The starting design is a 117-residue nanobody (VHH) modelled against a bacterial DUF1214 domain-containing protein. All structures and binding outcomes here are computed, not measured.

Target sequence: MPSLFGTGVFPATTRDADGKFLDGAHTYKLNLPANVPAALFWSVTAYDNLTASGLDNGQPFPSLNQRDKPAQNSDGSTDLYFGPESPGTGKNWIRTVPGKGFLVIVRLYGPKQAFFDQRWKQRDLIRP

Starting binder sequence: QVQLQESGGGLVQAGGSLRLSCAASGSFFRIFEMGWYRQAPGKQRELVAVINAAGIIYADSVKGRFTISRDNAKNTVYLQMDSLRPEDTAVYYCNALAWSRGLRYYWGQGTQVTVSS

Numbering is sequential along each chain and follows no antibody scheme. The binder lies across several target strands and the loops beside them. In CDR1, its Phe32 rests on target Tyr47, Ala52 and Ile105, while its Glu33 forms a salt bridge with target Arg107 and a hydrogen bond with target Tyr109. CDR2 gathers around that tyrosine, and nonpolar CDR3 side chains cover target Val9 and Ala12.

## Variant 1: Ile57Thr/Tyr105Asp

Predicted affinity after Ile57Thr/Tyr105Asp stands far above that of the starting design. In CDR3, Tyr105 lies along target Thr7, Gly8 and Val9, whereas Asp105 forms a salt bridge with target Arg107, which also gains a hydrogen bond from binder Asn95. In CDR2, Thr57 keeps the isoleucine's contact with target Phe41 but not with Tyr109, and binder Arg30 loses its bond to the target Thr51 backbone.

The new charge pair plausibly outweighs these losses, though neither edit is tested alone. Both carry forward in the running best.

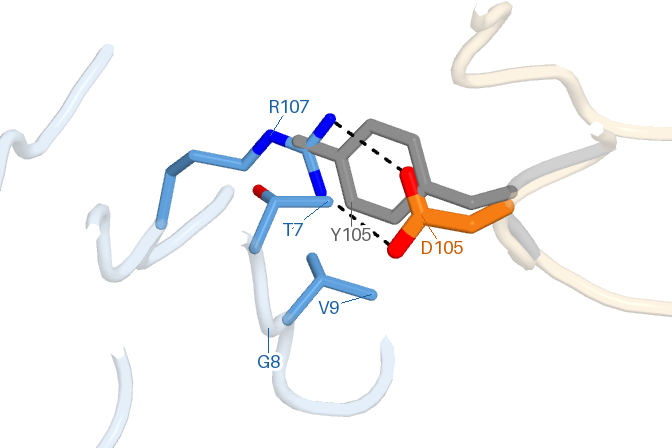
Tyr105Asp, with the old side chain in gray, the new one in orange, and target Thr7, Gly8, Val9 and Arg107 in blue. Throughout, dashed lines are the polar contacts of just the one model drawn; the text follows the consensus of the predictions, so the two can differ.

## Variant 2: Ala54Met/Asn95Ser

Relative to the running best, Ala54Met/Asn95Ser makes the modelled interaction weaker. In CDR2, Ala54 only grazes target Phe61 and Ser63, and methionine settles against both and against Ser43. In CDR3, however, Ser95 gives up the asparagine's hydrogen bond to target Arg107. That loss may cost more than the added packing returns, and neither edit is kept.

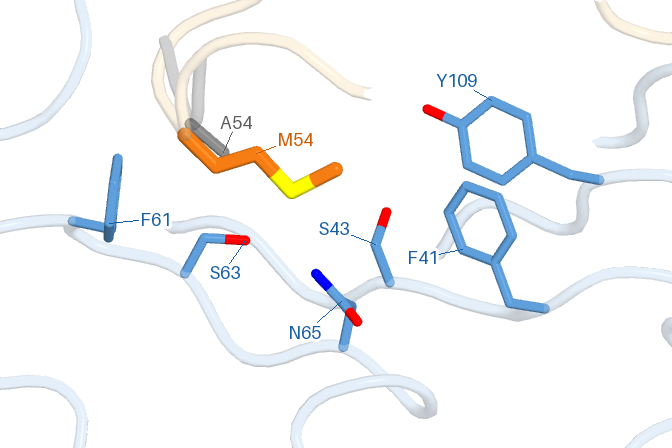
Ala54Met among target residues including Ser43, Phe61 and Ser63.

## Variant 3: Gly55Tyr

Gly55Tyr, in the binder's CDR2, is predicted to favor binding. Glycine only skims target Phe61, while tyrosine fits against target Ser43, Ser63 and Tyr109 and hydrogen-bonds to Ser43 and Tyr109. A ring tipped with a hydroxyl seems well matched to this hydroxyl-rich patch. Elsewhere, binder Arg30 bonds to the target Asn49 backbone and binder Leu47 meets target Tyr109. The edit joins the running best.

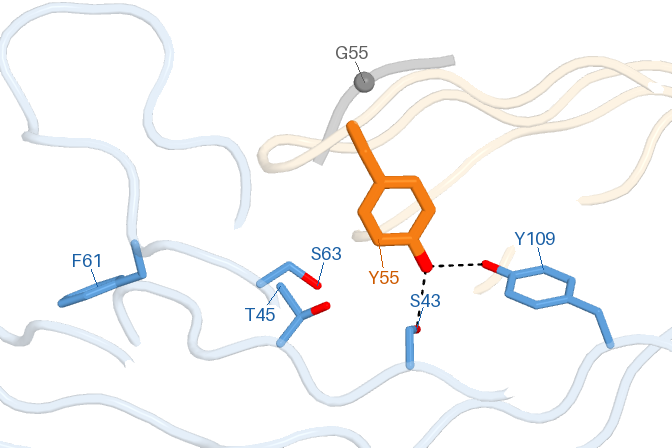
Gly55Tyr with target Ser43, Thr45, Phe61, Ser63 and Tyr109.

## Variant 4: Arg30Trp/Phe32Tyr

The Arg30Trp/Phe32Tyr variant sharply reduces computed binding relative to the running best. In CDR1, Trp30 trades the arginine's backbone bond at target Asn49 for packing against target Thr51 and Ala52, while Tyr32 keeps the phenylalanine's partners. Binder Leu47 and Leu97 lose contact with target Leu40 and Ile105, respectively, although binder Thr57 gains a hydrogen bond to target Arg67. The bulkier loop may shift how the binder sits. Both edits are dropped.

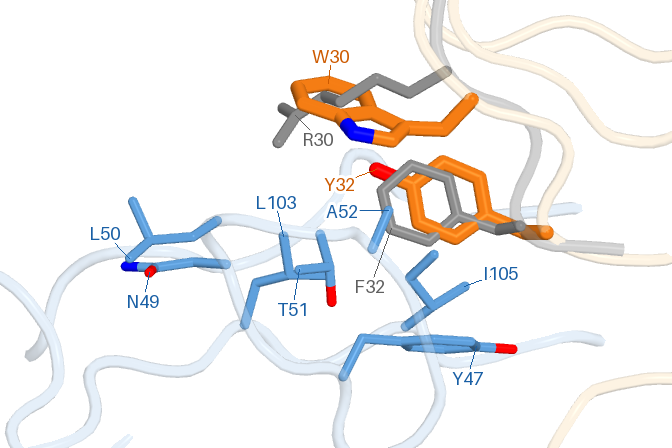
Arg30Trp/Phe32Tyr near target Tyr47, Asn49, Thr51, Ala52, Leu103 and Ile105.

## Variant 5: Arg30Lys/Phe32Tyr

Per the model, binding after Arg30Lys/Phe32Tyr stays about level with the running best. Lys30 loses the bond to target Asn49 and only brushes Leu50. Tyr32 stays on target Tyr47, Leu103 and Ile105 but leaves Ala52.

This variant differs from the previous one only at position 30, which points to tryptophan as the problem there. The backbone bond also appears dispensable, at least alongside Tyr32. The running best is unchanged.

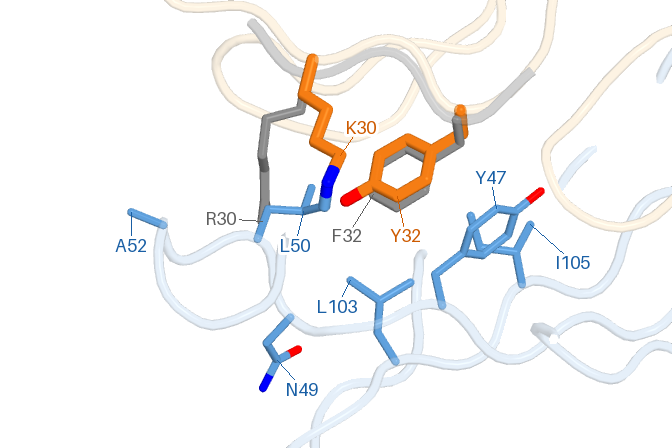
Arg30Lys/Phe32Tyr with target Tyr47, Asn49, Leu50, Ala52, Leu103 and Ile105.

## Variant 6: Val50Trp/Asp105Gln

With Val50Trp/Asp105Gln, the predicted interaction is severely undermined. Gln105 still hydrogen-bonds to target Thr7, as the aspartate does in the running best, but cannot keep the salt bridge to Arg107. In CDR2, where valine touches target Tyr109, Trp50 presses against both Arg107 and Tyr109 and bonds to the latter. Binder Glu33 and Leu47 lose their contacts with that tyrosine. Crowding and the missing charge could each contribute, and neither edit is retained.

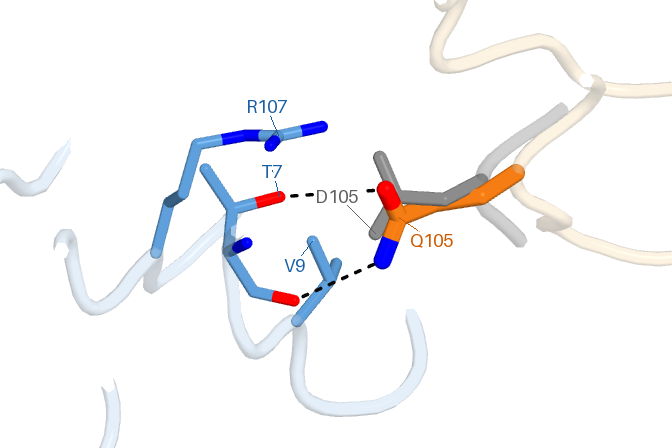
Asp105Gln beside target Thr7, Val9 and Arg107.

## Variant 7: Tyr55His

Expected affinity after Tyr55His falls below that of the running best. Histidine hydrogen-bonds to target Asn65 but abandons the tyrosine's contacts with Ser43, Ser63 and Tyr109, and binder Arg30 lets go of target Asn49. An aromatic ring alone is apparently not enough, perhaps because the tyrosine's reach and hydroxyl matter. Tyr55 stays.

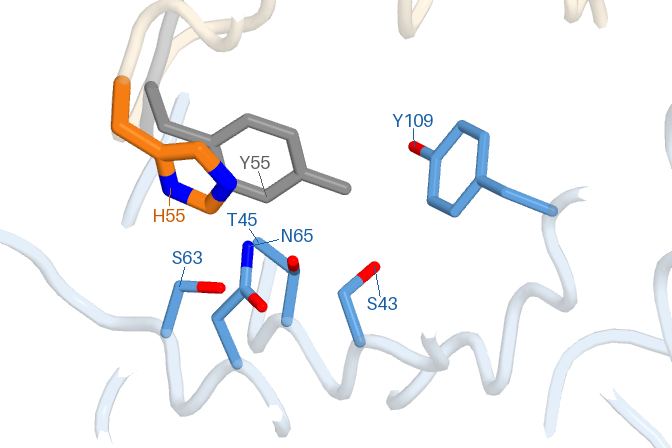
Tyr55His with target Ser43, Thr45, Ser63, Asn65 and Tyr109.

## Variant 8: Tyr55Val/Asn95Leu

Relative to the running best, Tyr55Val/Asn95Leu makes the computed interaction much weaker. Val55 leans on target Phe61 instead of bonding to Ser43 and Tyr109. Leu95 scarcely reaches target Arg107, to which the asparagine bonds. Neither new side chain can form hydrogen bonds, a likely reason for the drop, though their shares cannot be separated. Both are discarded.

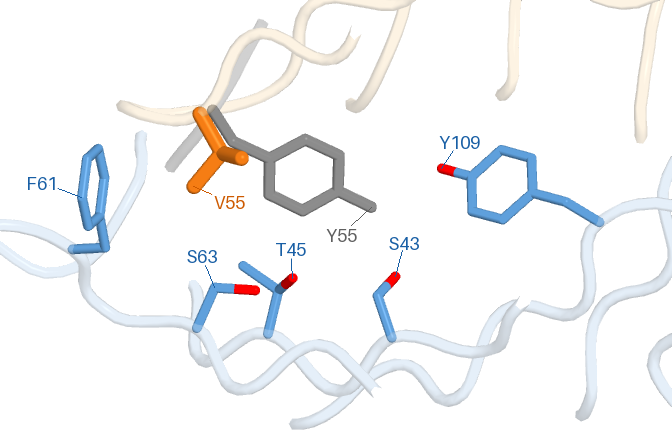
Tyr55Val with target Ser43, Thr45, Phe61, Ser63 and Tyr109.

## Variant 9: Phe32Lys

Phe32Lys, in CDR1, is predicted to disfavor binding strongly. Phenylalanine occupies a largely nonpolar patch formed by target Tyr47, Ala52, Leu103 and Ile105. The lysine variant cannot be placed reliably, so its contacts are unknown, but burying a charge there would probably be costly. Phe32 remains.

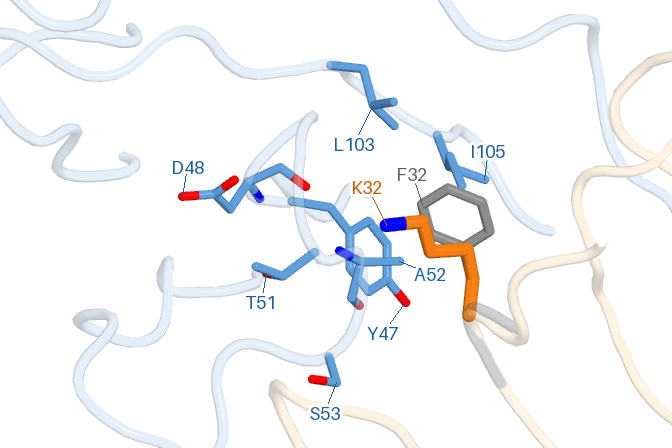
Phe32Lys laid onto the earlier design's pose, near target Tyr47, Ala52, Leu103 and Ile105.

## Variant 10: Arg30Met/Val50Trp

The Arg30Met/Val50Trp variant greatly reduces modelled binding relative to the running best. It replaces the arginine that bonds to the target Asn49 backbone and the valine that touches target Tyr109, and no dependable pose emerges to explain the result. Trp50 is shared with variant 6, which casts suspicion on bulk there without isolating it. Neither edit carries forward.

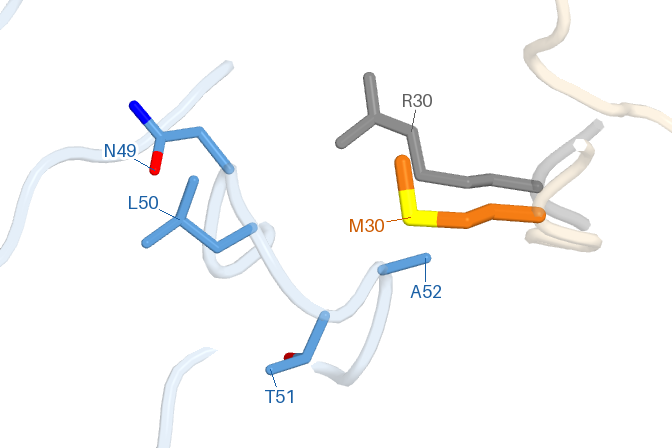
Arg30Met beside target Asn49, Leu50, Thr51 and Ala52.

## Variant 11: Phe32Leu/Tyr55Gly

Per the model, binding after Phe32Leu/Tyr55Gly moves steeply downward from the running best. Leu32 holds on to target Tyr47 and Ala52 but no longer covers Leu103 and Ile105. Gly55 forfeits the network around target Ser43 and Tyr109. Variant 3 already favors tyrosine over glycine, and the underfilled nonpolar patch may add to the loss. Both edits are set aside.

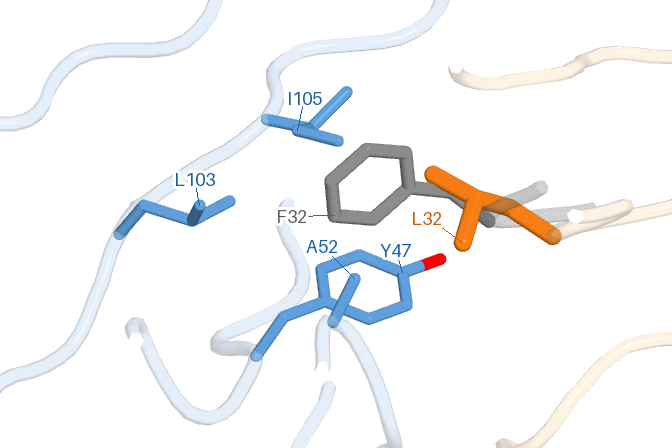
Phe32Leu with target Tyr47, Ala52, Leu103 and Ile105.

## Variant 12: Tyr55Ser/Leu97Phe

With Tyr55Ser/Leu97Phe, the computed interaction is heavily undermined. In the running best, CDR3 Leu97 nestles among target Val9, Ile105 and Arg107. The variant's placement is too uncertain to read contacts from, but phenylalanine might crowd that space, and serine is probably too short to reach the partners of Tyr55. The running best stands.

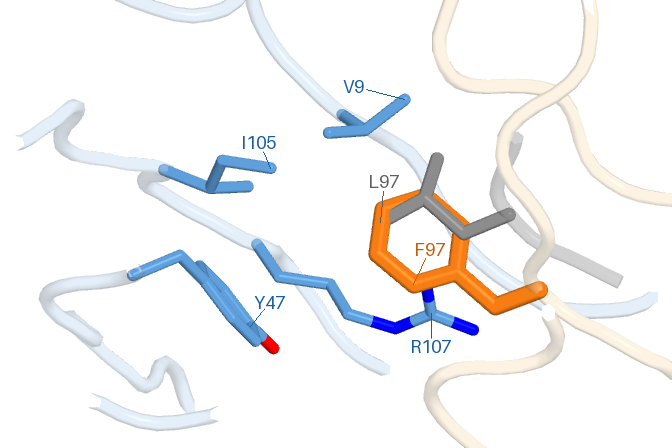
Leu97Phe among target Val9, Tyr47, Ile105 and Arg107.

## Variant 13: Ile31Val/Val50Ala

Predicted affinity after Ile31Val/Val50Ala stands above that of the running best. Position 31 in CDR1 only grazes target Ala52 with either side chain, and Ala50 gives up most of the valine's contact with target Tyr109. Binder Glu33 also stops packing against that tyrosine, and binder Asp105 loses its hydrogen bond to target Thr7. The contacts do not explain the gain, although extra room near target Tyr109 is one possibility. Both edits enter the running best.

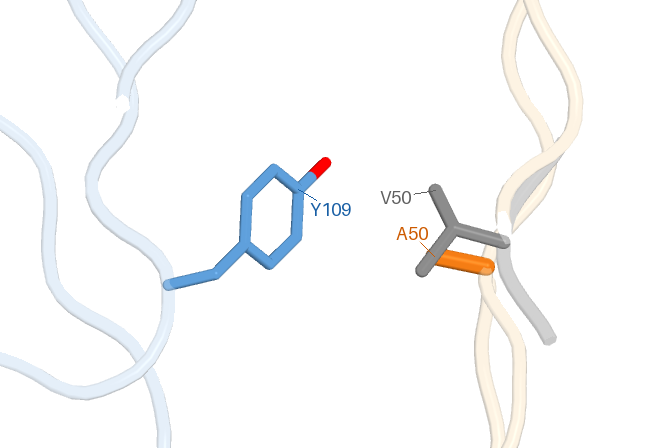
Val50Ala next to target Tyr109.

## Variant 14: Tyr55Asp

Relative to the running best, Tyr55Asp makes the predicted interaction far weaker. Aspartate makes only glancing contact with target Asn65, and the tyrosine's contacts with Ser43, Ser63 and Tyr109 disappear. Binder Leu47 also shifts from target Tyr109 to Phe41. The short carboxylate probably leaves a gap and brings a charge with no partner. The edit is rejected.

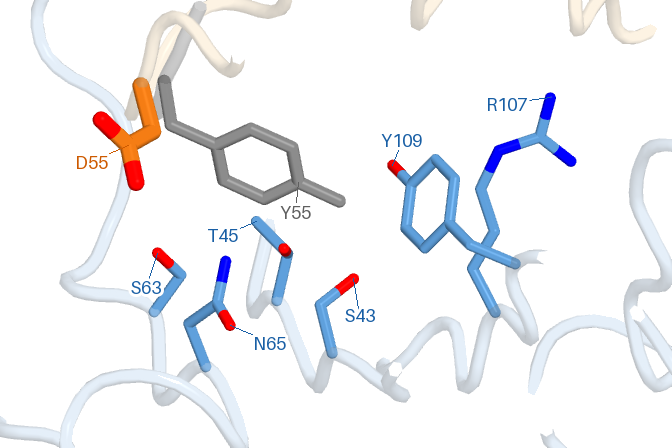
Tyr55Asp with target Ser43, Thr45, Ser63, Asn65, Arg107 and Tyr109.

## Variant 15: Tyr55Pro/Asp105Thr

Tyr55Pro/Asp105Thr is expected to disfavor binding strongly. No trustworthy pose is available, but proline cannot reproduce the tyrosine's bonds to target Ser43 and Tyr109 and may distort CDR2. Threonine lacks the charge to pair with target Arg107. Either could account for the drop, and neither is kept.

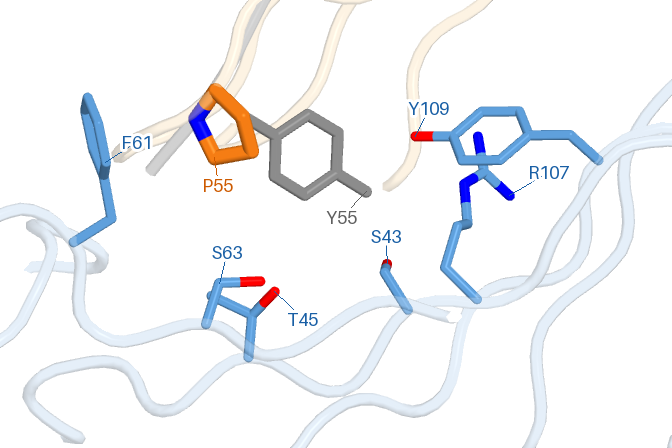
Tyr55Pro laid onto the earlier design's pose, near target Ser43, Phe61, Ser63 and Tyr109.

## The resulting design

The overall best is variant 13, which carries Ile31Val/Val50Ala/Gly55Tyr/Ile57Thr/Tyr105Asp. Its interface is modelled with confidence, and it is predicted to bind far better than the starting design.

Final binder sequence: QVQLQESGGGLVQAGGSLRLSCAASGSFFRVFEMGWYRQAPGKQRELVAAINAAYITYADSVKGRFTISRDNAKNTVYLQMDSLRPEDTAVYYCNALAWSRGLRDYWGQGTQVTVSS

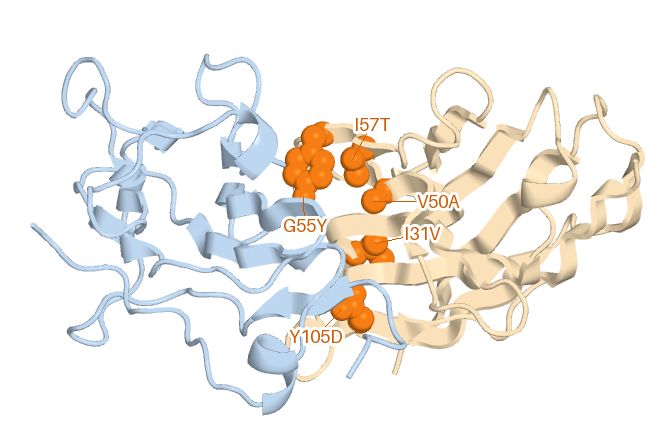
The whole final complex, with the target in pale blue, the binder in pale orange and the side chains that differ from the start as orange spheres.

## What the target wants

The predictions favor a binder that surrounds target Arg107 with acidic and polar partners, here Glu33, Asp105 and Asn95. They favor tyrosine at binder position 55, where it both packs against and hydrogen-bonds to target Ser43 and Tyr109. Binder position 32 appears to need an aromatic ring on the patch around target Tyr47 and Ile105, with binder Leu97, Trp99 and Leu103 covering nearby nonpolar surface. Alanine at 50, valine at 31 and threonine at 57 suit the binder too, though, like Asp105, each is tested only alongside another edit.

The clearest things to avoid in the binder are lysine at 32, tryptophan at 30, and glycine, histidine or aspartate in place of Tyr55. With less certainty, since the evidence comes from paired edits, the predictions also disfavor added bulk at 50 or 97 and any change at 95 or 105 that takes a partner away from target Arg107.